The target is a hydrogenase from Campylobacterales.

Target sequence: MTTNEVLEAKVKLLLEFFSIDDYAKQIIAPRVAKASLEMNHLYQDLGFASRVEMGRFMNQYFPRLSVMKPKETLWKKYIYDLINETAPACAECDDQETCFKCLI

Starting nanobody, numbered sequentially along its chain: QWQLVESGGGLVQAGGSLRLSCTASGFTFSIAVMAWYRQTAGNEREWVAFINSEGNTIYAKSVKGRFTISRDNAKNTVYLQMNSLKPEDTAVYYCATGSFDGSRPNELHWGQGTPVTVSS

Folding the sequences together gives this model.
């Protein structure tokens, strides 16, 4: 498996476990996992106008995951921290804590 | 009826190993995402490892490289091999699954737990 295939599978596994129903598991989790590999902010790659809209979306489908997320932590960073991996958008960053692409 | 029964816990010296087992019934195990959680006194349960139907795994940072989750679909059993145990691994360990056949995704099904004590 390629590096991106491994990352996608891990993100999908995390989201499947926290899915609210079969729709979230079968449709939403794969969509978020695929978007998490892309190079822009996660809310943009999911097609939302704002982080607030994406936050409501994530809370709708993954509420047990959402309740555990620190308010100040951005979703893509939170997801990749949970699976102990670095997002592709942040792979080139010297400082993962301050990397604009990872933090956003 | 869903049922999860954990076993294999006990007392072990730091640096030692234990293998936990969880036998499942009452649902289609082969398609389920299975998990191990643990709970120390006075704290909420925290996840330890997940495994899905395809055998993909993720681990909590505190156990990665020391613990291995695996499954045997023929025996409806998920395992947690715990190596290089530390006193901070002392907890009650729980096997868990969510709903994959319908309507209860926010409620995990838990076993009764198996206590693990790691002495220094």
């Amino acid at each position: 498996m390629t590096t991106n295939e491994v990352l996608e599978a891990k993100v999908k596994l995390l989201l499947e476990f926290f899915s609210i129903d079969d729709y979230a598991k079968q449709i939403i989790a794969p969509r978020v996992a695929k978007a998490s590999l892309e190079m822009n902010h996660l809310y943009q790659d999911l097609g939302f106008a704002s982080r607030v809209e994406m936050g409501r979306f994530m809370n709708q489908y993954f509420p047990r995951l959402s309740v555990m997320k620190p308010k100040e932590t951005l979703w893509k960073k939170y997801i990749y921290d949970l699976i102990n991996e670095t997002a592709p958008a942040c792979a080139e960053c010297d400082d993962q804590e301050t990397c604009f692409k990872c933090l956003i | 009826q869903w049922q999860l029964v954990e076993s294999g816990g006990g007392l072990v010296q730091a640096g030692g190993s234990l293998r936990l087992s969880c036998t499942a019934s009452g649902f289609t195990f082969s398609i389920a995402v299975m998990a191990w959680y643990r709970q120390t006194a006075g704290n909420e349960r925290e996840w330890v490892a997940f495994i899905n139907s395809e055998g993909n795994t993720i681990y909590a940072k505190s156990v990665k490289g020391r613990f291995t989750i695996s499954r045997d679909n023929a025996k409806n059993t998920v395992y947690l091999q715990m190596n290089s145990l530390k006193p901070e691994d002392t907890a009650v360990y729980y096997c868990a699954t969510g709903s994959f056949d319908g309507s209860r995704p926010n409620e995990l099904h838990w076993g009764q737990g198996t206590p693990v004590t790691v002495s220094s």

Nothing here was measured: all structures and outcomes are computed predictions.

## Variant 1: N52S/P105G

With N52S/P105G, the nanobody is expected to be a far weaker binder than the starting design, which remains the reference. In that design, binder N52 in CDR2 rests against target L13, and P105 in CDR3 against target I20. The variant cannot be placed reliably on the target. Trading rigid proline for flexible glycine may loosen CDR3, but this pair cannot show which change is responsible.

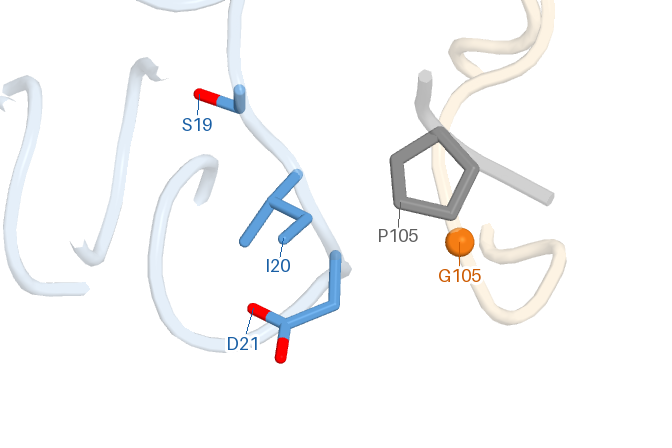
P105G is shown with the old side chain in gray, the new one in orange, and target S19, I20 and D21 in blue. Each close-up shows one of several predicted models, with close polar atoms joined by dashes; the text follows the consensus of the predictions, so the two can differ.

## Variant 2: F100R

F100R puts a positive charge into CDR3, and predicted affinity falls steeply. The ring of binder F100 lies against target K25 in the reference, whereas the arginine variant has no dependable binding position. A plausible reason is that a neutral ring can sit along the hydrocarbon stem of a lysine, while arginine is repelled by its charge.

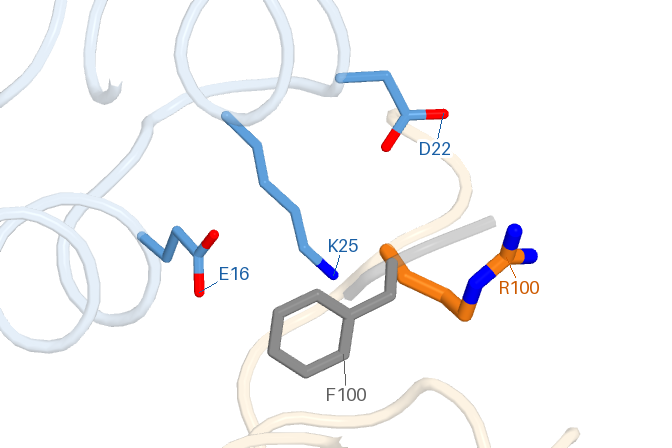
F100R is shown with target E16, D22 and K25.

## Variant 3: N56V/Y59H

N56V/Y59H alters CDR2, and the modelled interaction gets stronger. Binder N56 only grazes target A9 and L13, but V56 packs against both and against K10, a helical surface that probably suits a small nonpolar side chain. The hydrogen bond from position 59 to target N84 uses the binder's backbone and survives. Binder K64 also now leans on N84 and hydrogen-bonds to its backbone. Either change could be responsible, and both enter the reference.

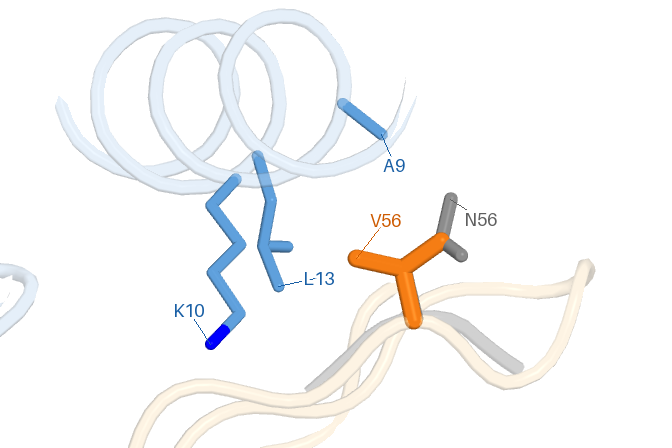
N56V appears with target A9, K10 and L13.

## Variant 4: V33I/I58M

Predicted affinity falls sharply with V33I/I58M. In the reference, binder V33 in CDR1 meets target L13 and F17, while I58 in CDR2 nestles among target K10, L13, L14 and I83. Both replacements are hydrophobic, yet no convincing complex emerges. This suggests that shape matters at one or both positions.

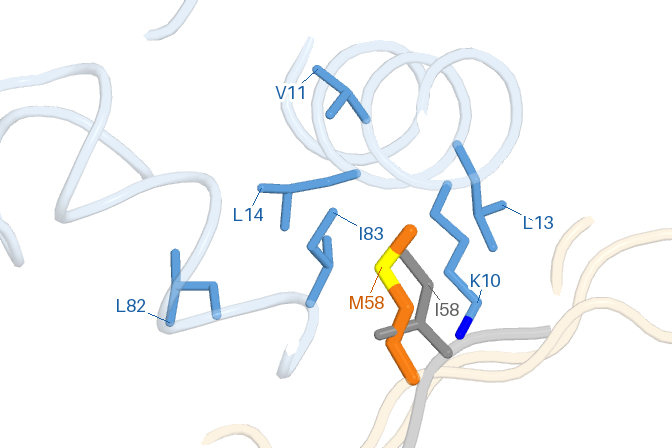
I58M is drawn with target K10, V11, L13, L14, L82 and I83.

## Variant 5: F50S/N106Y

The F50S/N106Y variant is expected to be a much weaker binder. Binder F50 in CDR2 covers target L13, F17 and F18, and N106 in CDR3 touches target I20 and R64, hydrogen-bonding to the latter. After the changes, the nanobody's placement is uncertain. Serine removes a broad nonpolar surface and tyrosine puts a bulky ring in place of a compact amide, so either could do the damage.

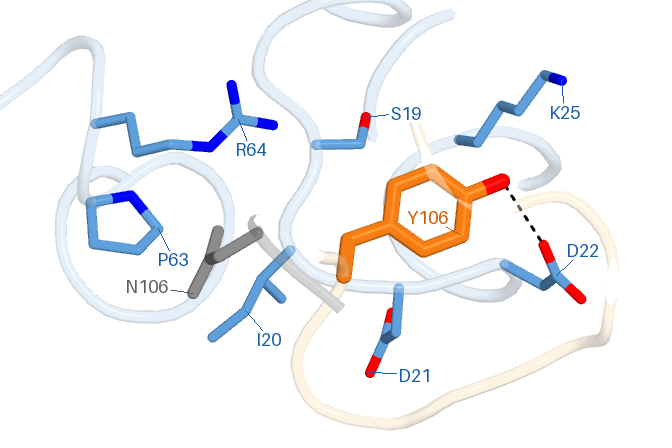
N106Y is shown with target S19, I20, D21, D22, K25, P63 and R64.

## Variant 6: V33I/V56N

V33I/V56N enlarges position 33 and returns asparagine to 56, and the modelled interaction gets far weaker. Binder I33 keeps target F17 but exchanges L13 for E16. N56 merely brushes target A9 and L13, giving up the valine's packing, and binder P105 loses its contact with target D21. The looser fit at 56 probably contributes, though its effect cannot be separated from that of V33I.

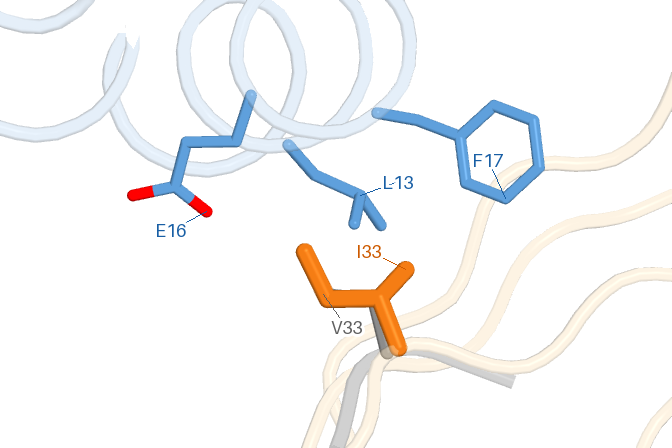
V33I appears with target L13, E16 and F17.

## Variant 7: F100Y

F100Y adds a hydroxyl to the CDR3 ring and leaves predicted affinity about the same. In this background, neither phenylalanine nor tyrosine holds a consistent contact with the target, which may explain the tolerance. Binder N106 loses its packing and hydrogen bond with target R64 at no evident cost. The reference keeps F100.

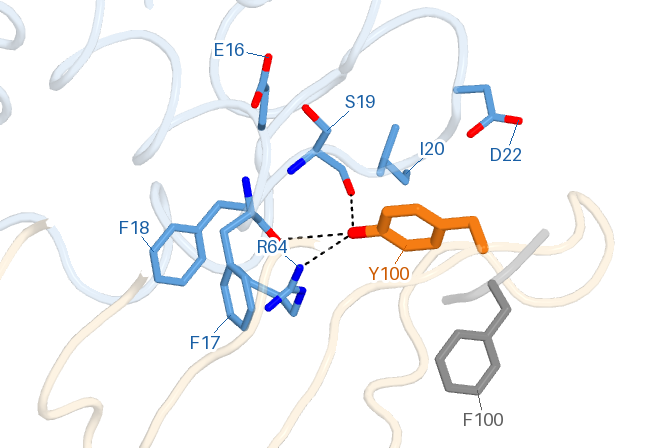
F100Y is drawn with target E16, F17, F18, S19, I20, D22 and R64.

## Variant 8: G98S

With G98S in CDR3, predicted affinity rises. Glycine and serine both only skim target F17, and binder P105 loses its contact with target D21, so the contacts do not explain the gain. Serine allows fewer backbone conformations than glycine and might steady the loop. G98S joins the reference.

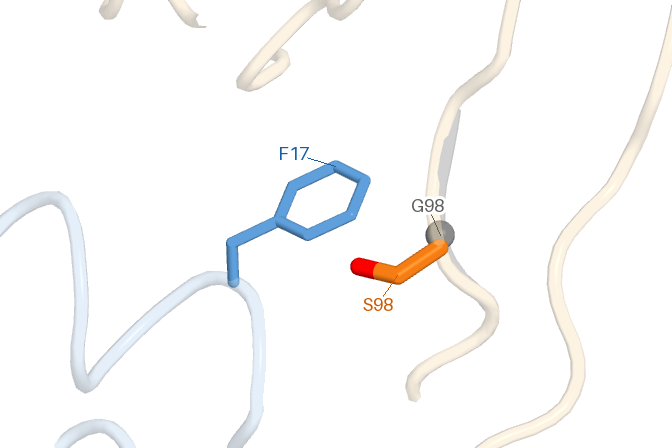
G98S is shown with target F17.

## Variant 9: F100Y

When F100Y is repeated with S98 in place, the modelled interaction is again essentially unchanged. Binder F100 now sits at the fringe of target E16, D22 and K25, while Y100 settles against K25. A closer contact therefore need not improve the prediction, and the tyrosine is not carried forward.

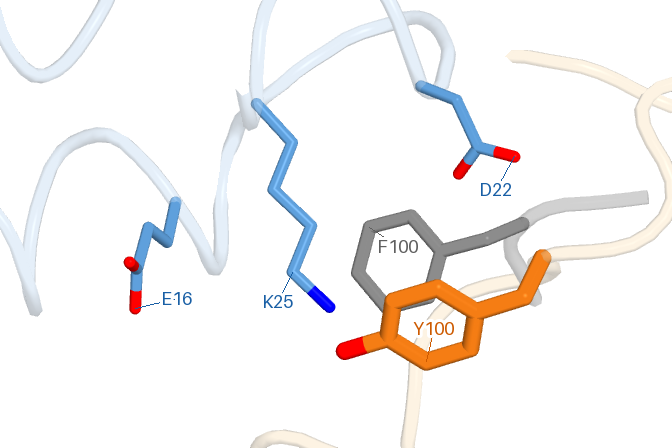
F100Y appears with target E16, D22 and K25.

## Variant 10: N52S

On its own, N52S is expected to bind about as well as the reference, which keeps N52. Serine rests against target L13 as asparagine does, so either small polar residue seems adequate. This points to P105G as the likelier cause of the loss in variant 1, although the surrounding sequence has since changed.

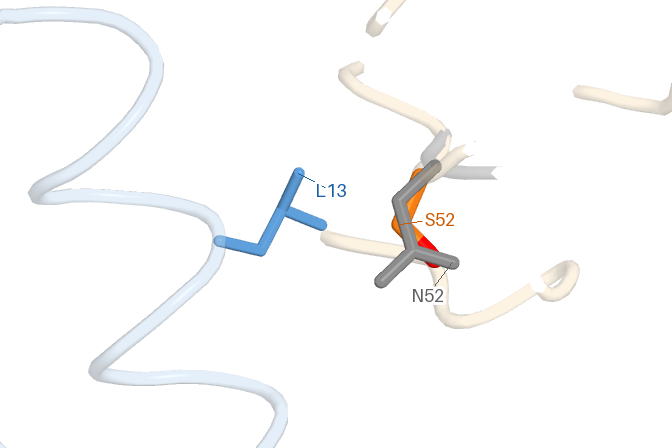
N52S is drawn with target L13.

## Variant 11: V33L

V33L lengthens a CDR1 side chain, and the variant is expected to be a stronger binder. Where valine meets target L13 and F17, leucine meets E16 and F17. Other binder residues adjust: W47 gains target F18, F50 gains L14 and N106 gains D21, while Y37 loses F17.

Isoleucine reaches the same target residues in variant 6, so touching E16 is no guarantee of improvement. Leucine branches farther from the backbone, which may let the surrounding surfaces fit more closely. This variant becomes the reference.

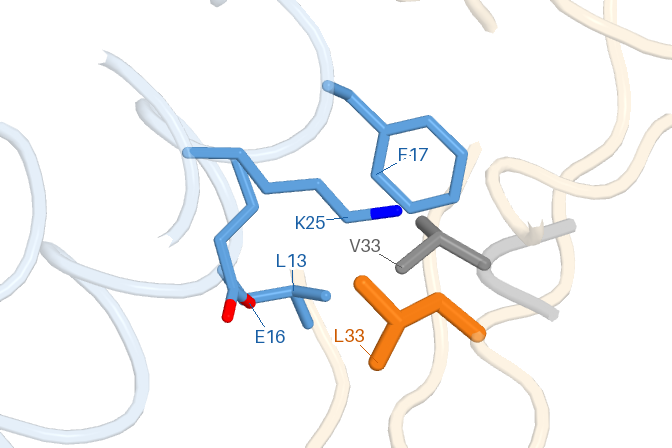
V33L is shown with target L13, E16, F17 and K25.

## Variant 12: I58L

I58L swaps a CDR2 side chain for its isomer, and predicted affinity falls a long way. Both residues contact target K10, L13, L14 and I83, but the wider interface shifts. Binder W47, F50 and V56 lose target F18, L14 and K10 respectively, while binder Y37, V56 and K61 gain F17, L13 and N84. These exchanges do not readily explain so large a loss, which may reflect a need for isoleucine's particular shape.

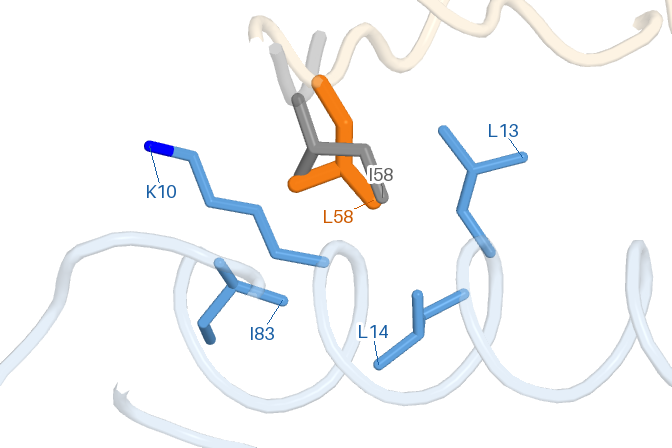
I58L appears with target K10, L13, L14 and I83.

## Variant 13: L33T

The modelled interaction gets weaker with L33T. Threonine keeps target F17 but no longer reaches E16, and binder N106 loses target D21. New contacts from binder Y37, V56 and L108 to target F17, L13 and R64 respectively do not compensate. A shorter, more polar residue probably fills the space beside F17 less well, and L33 stays.

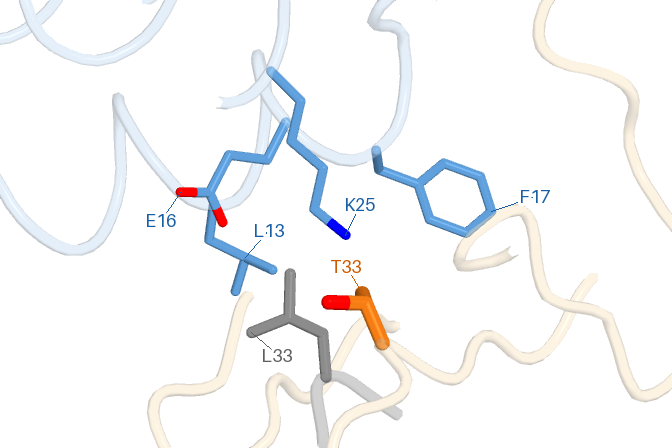
L33T is drawn with target L13, E16, F17 and K25.

## Variant 14: M34V/S99Y

M34V/S99Y changes CDR1 and CDR3 together, and predicted affinity falls. Binder position 34 hardly reaches target F17 with either residue, and the faint contact of S99 with target K25 gives way to a tyrosine with no regular partner. Elsewhere, binder Y37 gains target F17, but W47 loses F18, N106 loses D21, and the G102 backbone loses its hydrogen bond to target D22. One or both changes may act indirectly by reshaping the loops.

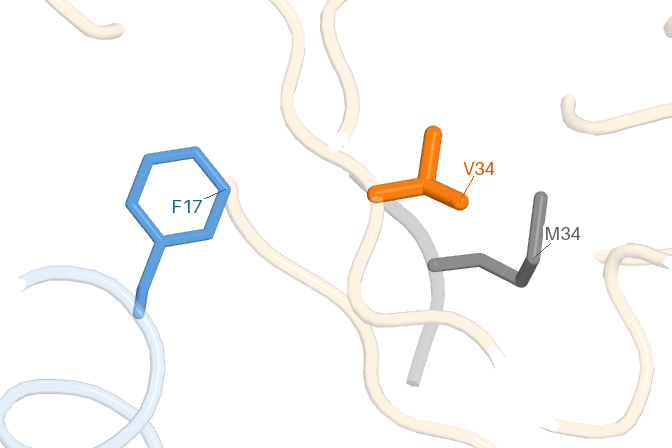
M34V is shown with target F17.

## Variant 15: V56R/I58L

With V56R/I58L, the nanobody is expected to be a far weaker binder. In the reference, binder V56 lies on target A9 and K10, and I58 also touches K10. The variant finds no trustworthy arrangement on the target. Arginine could be repelled by that lysine, but I58L is very costly alone, so the share due to V56R is unknown.

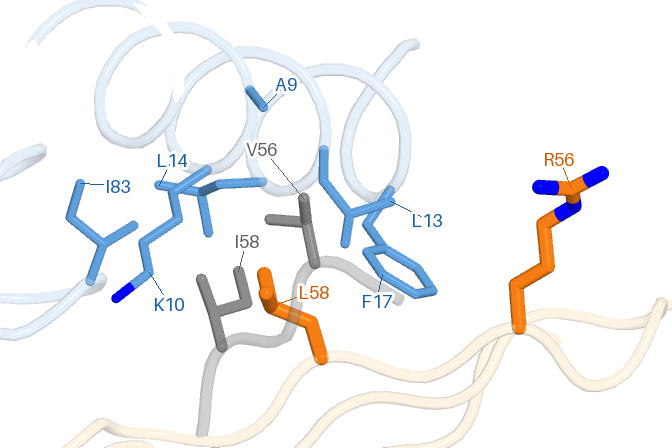
V56R/I58L appears with target A9, K10, L13, L14, F17 and I83.

## Variant 16: L33Y/R104Y

L33Y/R104Y places tyrosines in CDR1 and CDR3, and the modelled interaction gets much weaker. In the reference, binder L33 fits against target E16 and F17, whereas R104 scarcely reaches target D22. The new complex is too uncertain for its contacts to be read. Crowding at position 33 is a reasonable guess, though an effect of R104Y cannot be excluded.

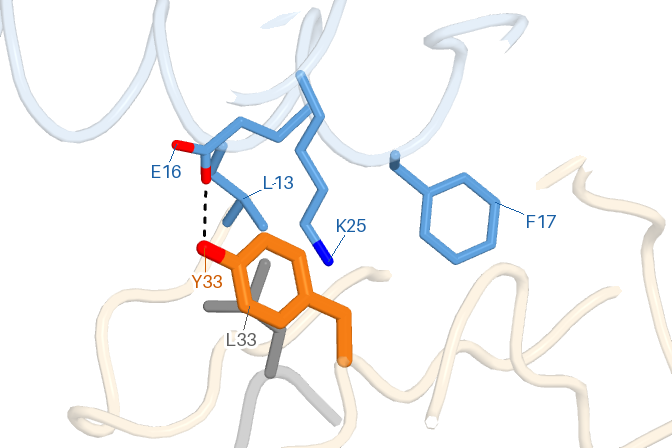
L33Y is drawn with target L13, E16, F17 and K25.

## What the predictions favor

The best design is variant 11, which carries V33L/N56V/Y59H/G98S and is expected to be a far stronger binder than the starting nanobody.

Final sequence: QWQLVESGGGLVQAGGSLRLSCTASGFTFSIALMAWYRQTAGNEREWVAFINSEGVTIHAKSVKGRFTISRDNAKNTVYLQMNSLKPEDTAVYYCATSSFDGSRPNELHWGQGTPVTVSS

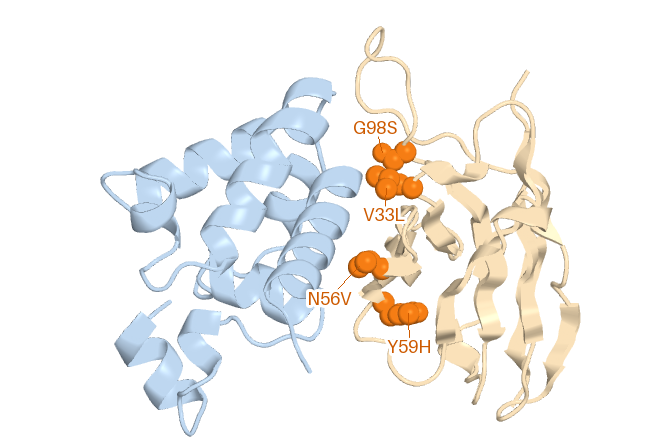
The final complex is shown with the target in pale blue, the binder in pale orange, and the side chains that differ from the start as orange spheres.

The predictions favor a closely fitted nonpolar surface over the target's helical patch of L13, L14, F17 and F18. Binder F50 spans this patch, with L33, A35, S98 and L108 around target F17 and framework W47 against F18. Binder I58 links the patch to target I83, and V56 extends the cover to target A9 and K10.

Polar contacts border this core. Binder S98 hydrogen-bonds to target K25 in the final model, and N106 to the backbone of target S19 and I20. The backbones of binder G102 and H59 bond to target D22 and N84 respectively.

The clearest preferences are for leucine at binder position 33, isoleucine at 58 and serine at 98. Paired changes give less direct support to an aromatic ring at 50, a small hydrophobic residue at 56, proline at 105 and asparagine at 106. Position 52 accepts asparagine or serine, and 100 accepts phenylalanine or tyrosine. The predictions argue against arginine at 100 near target K25, against threonine and possibly a bulky ring at 33, and against treating leucine as a safe substitute for isoleucine at 58.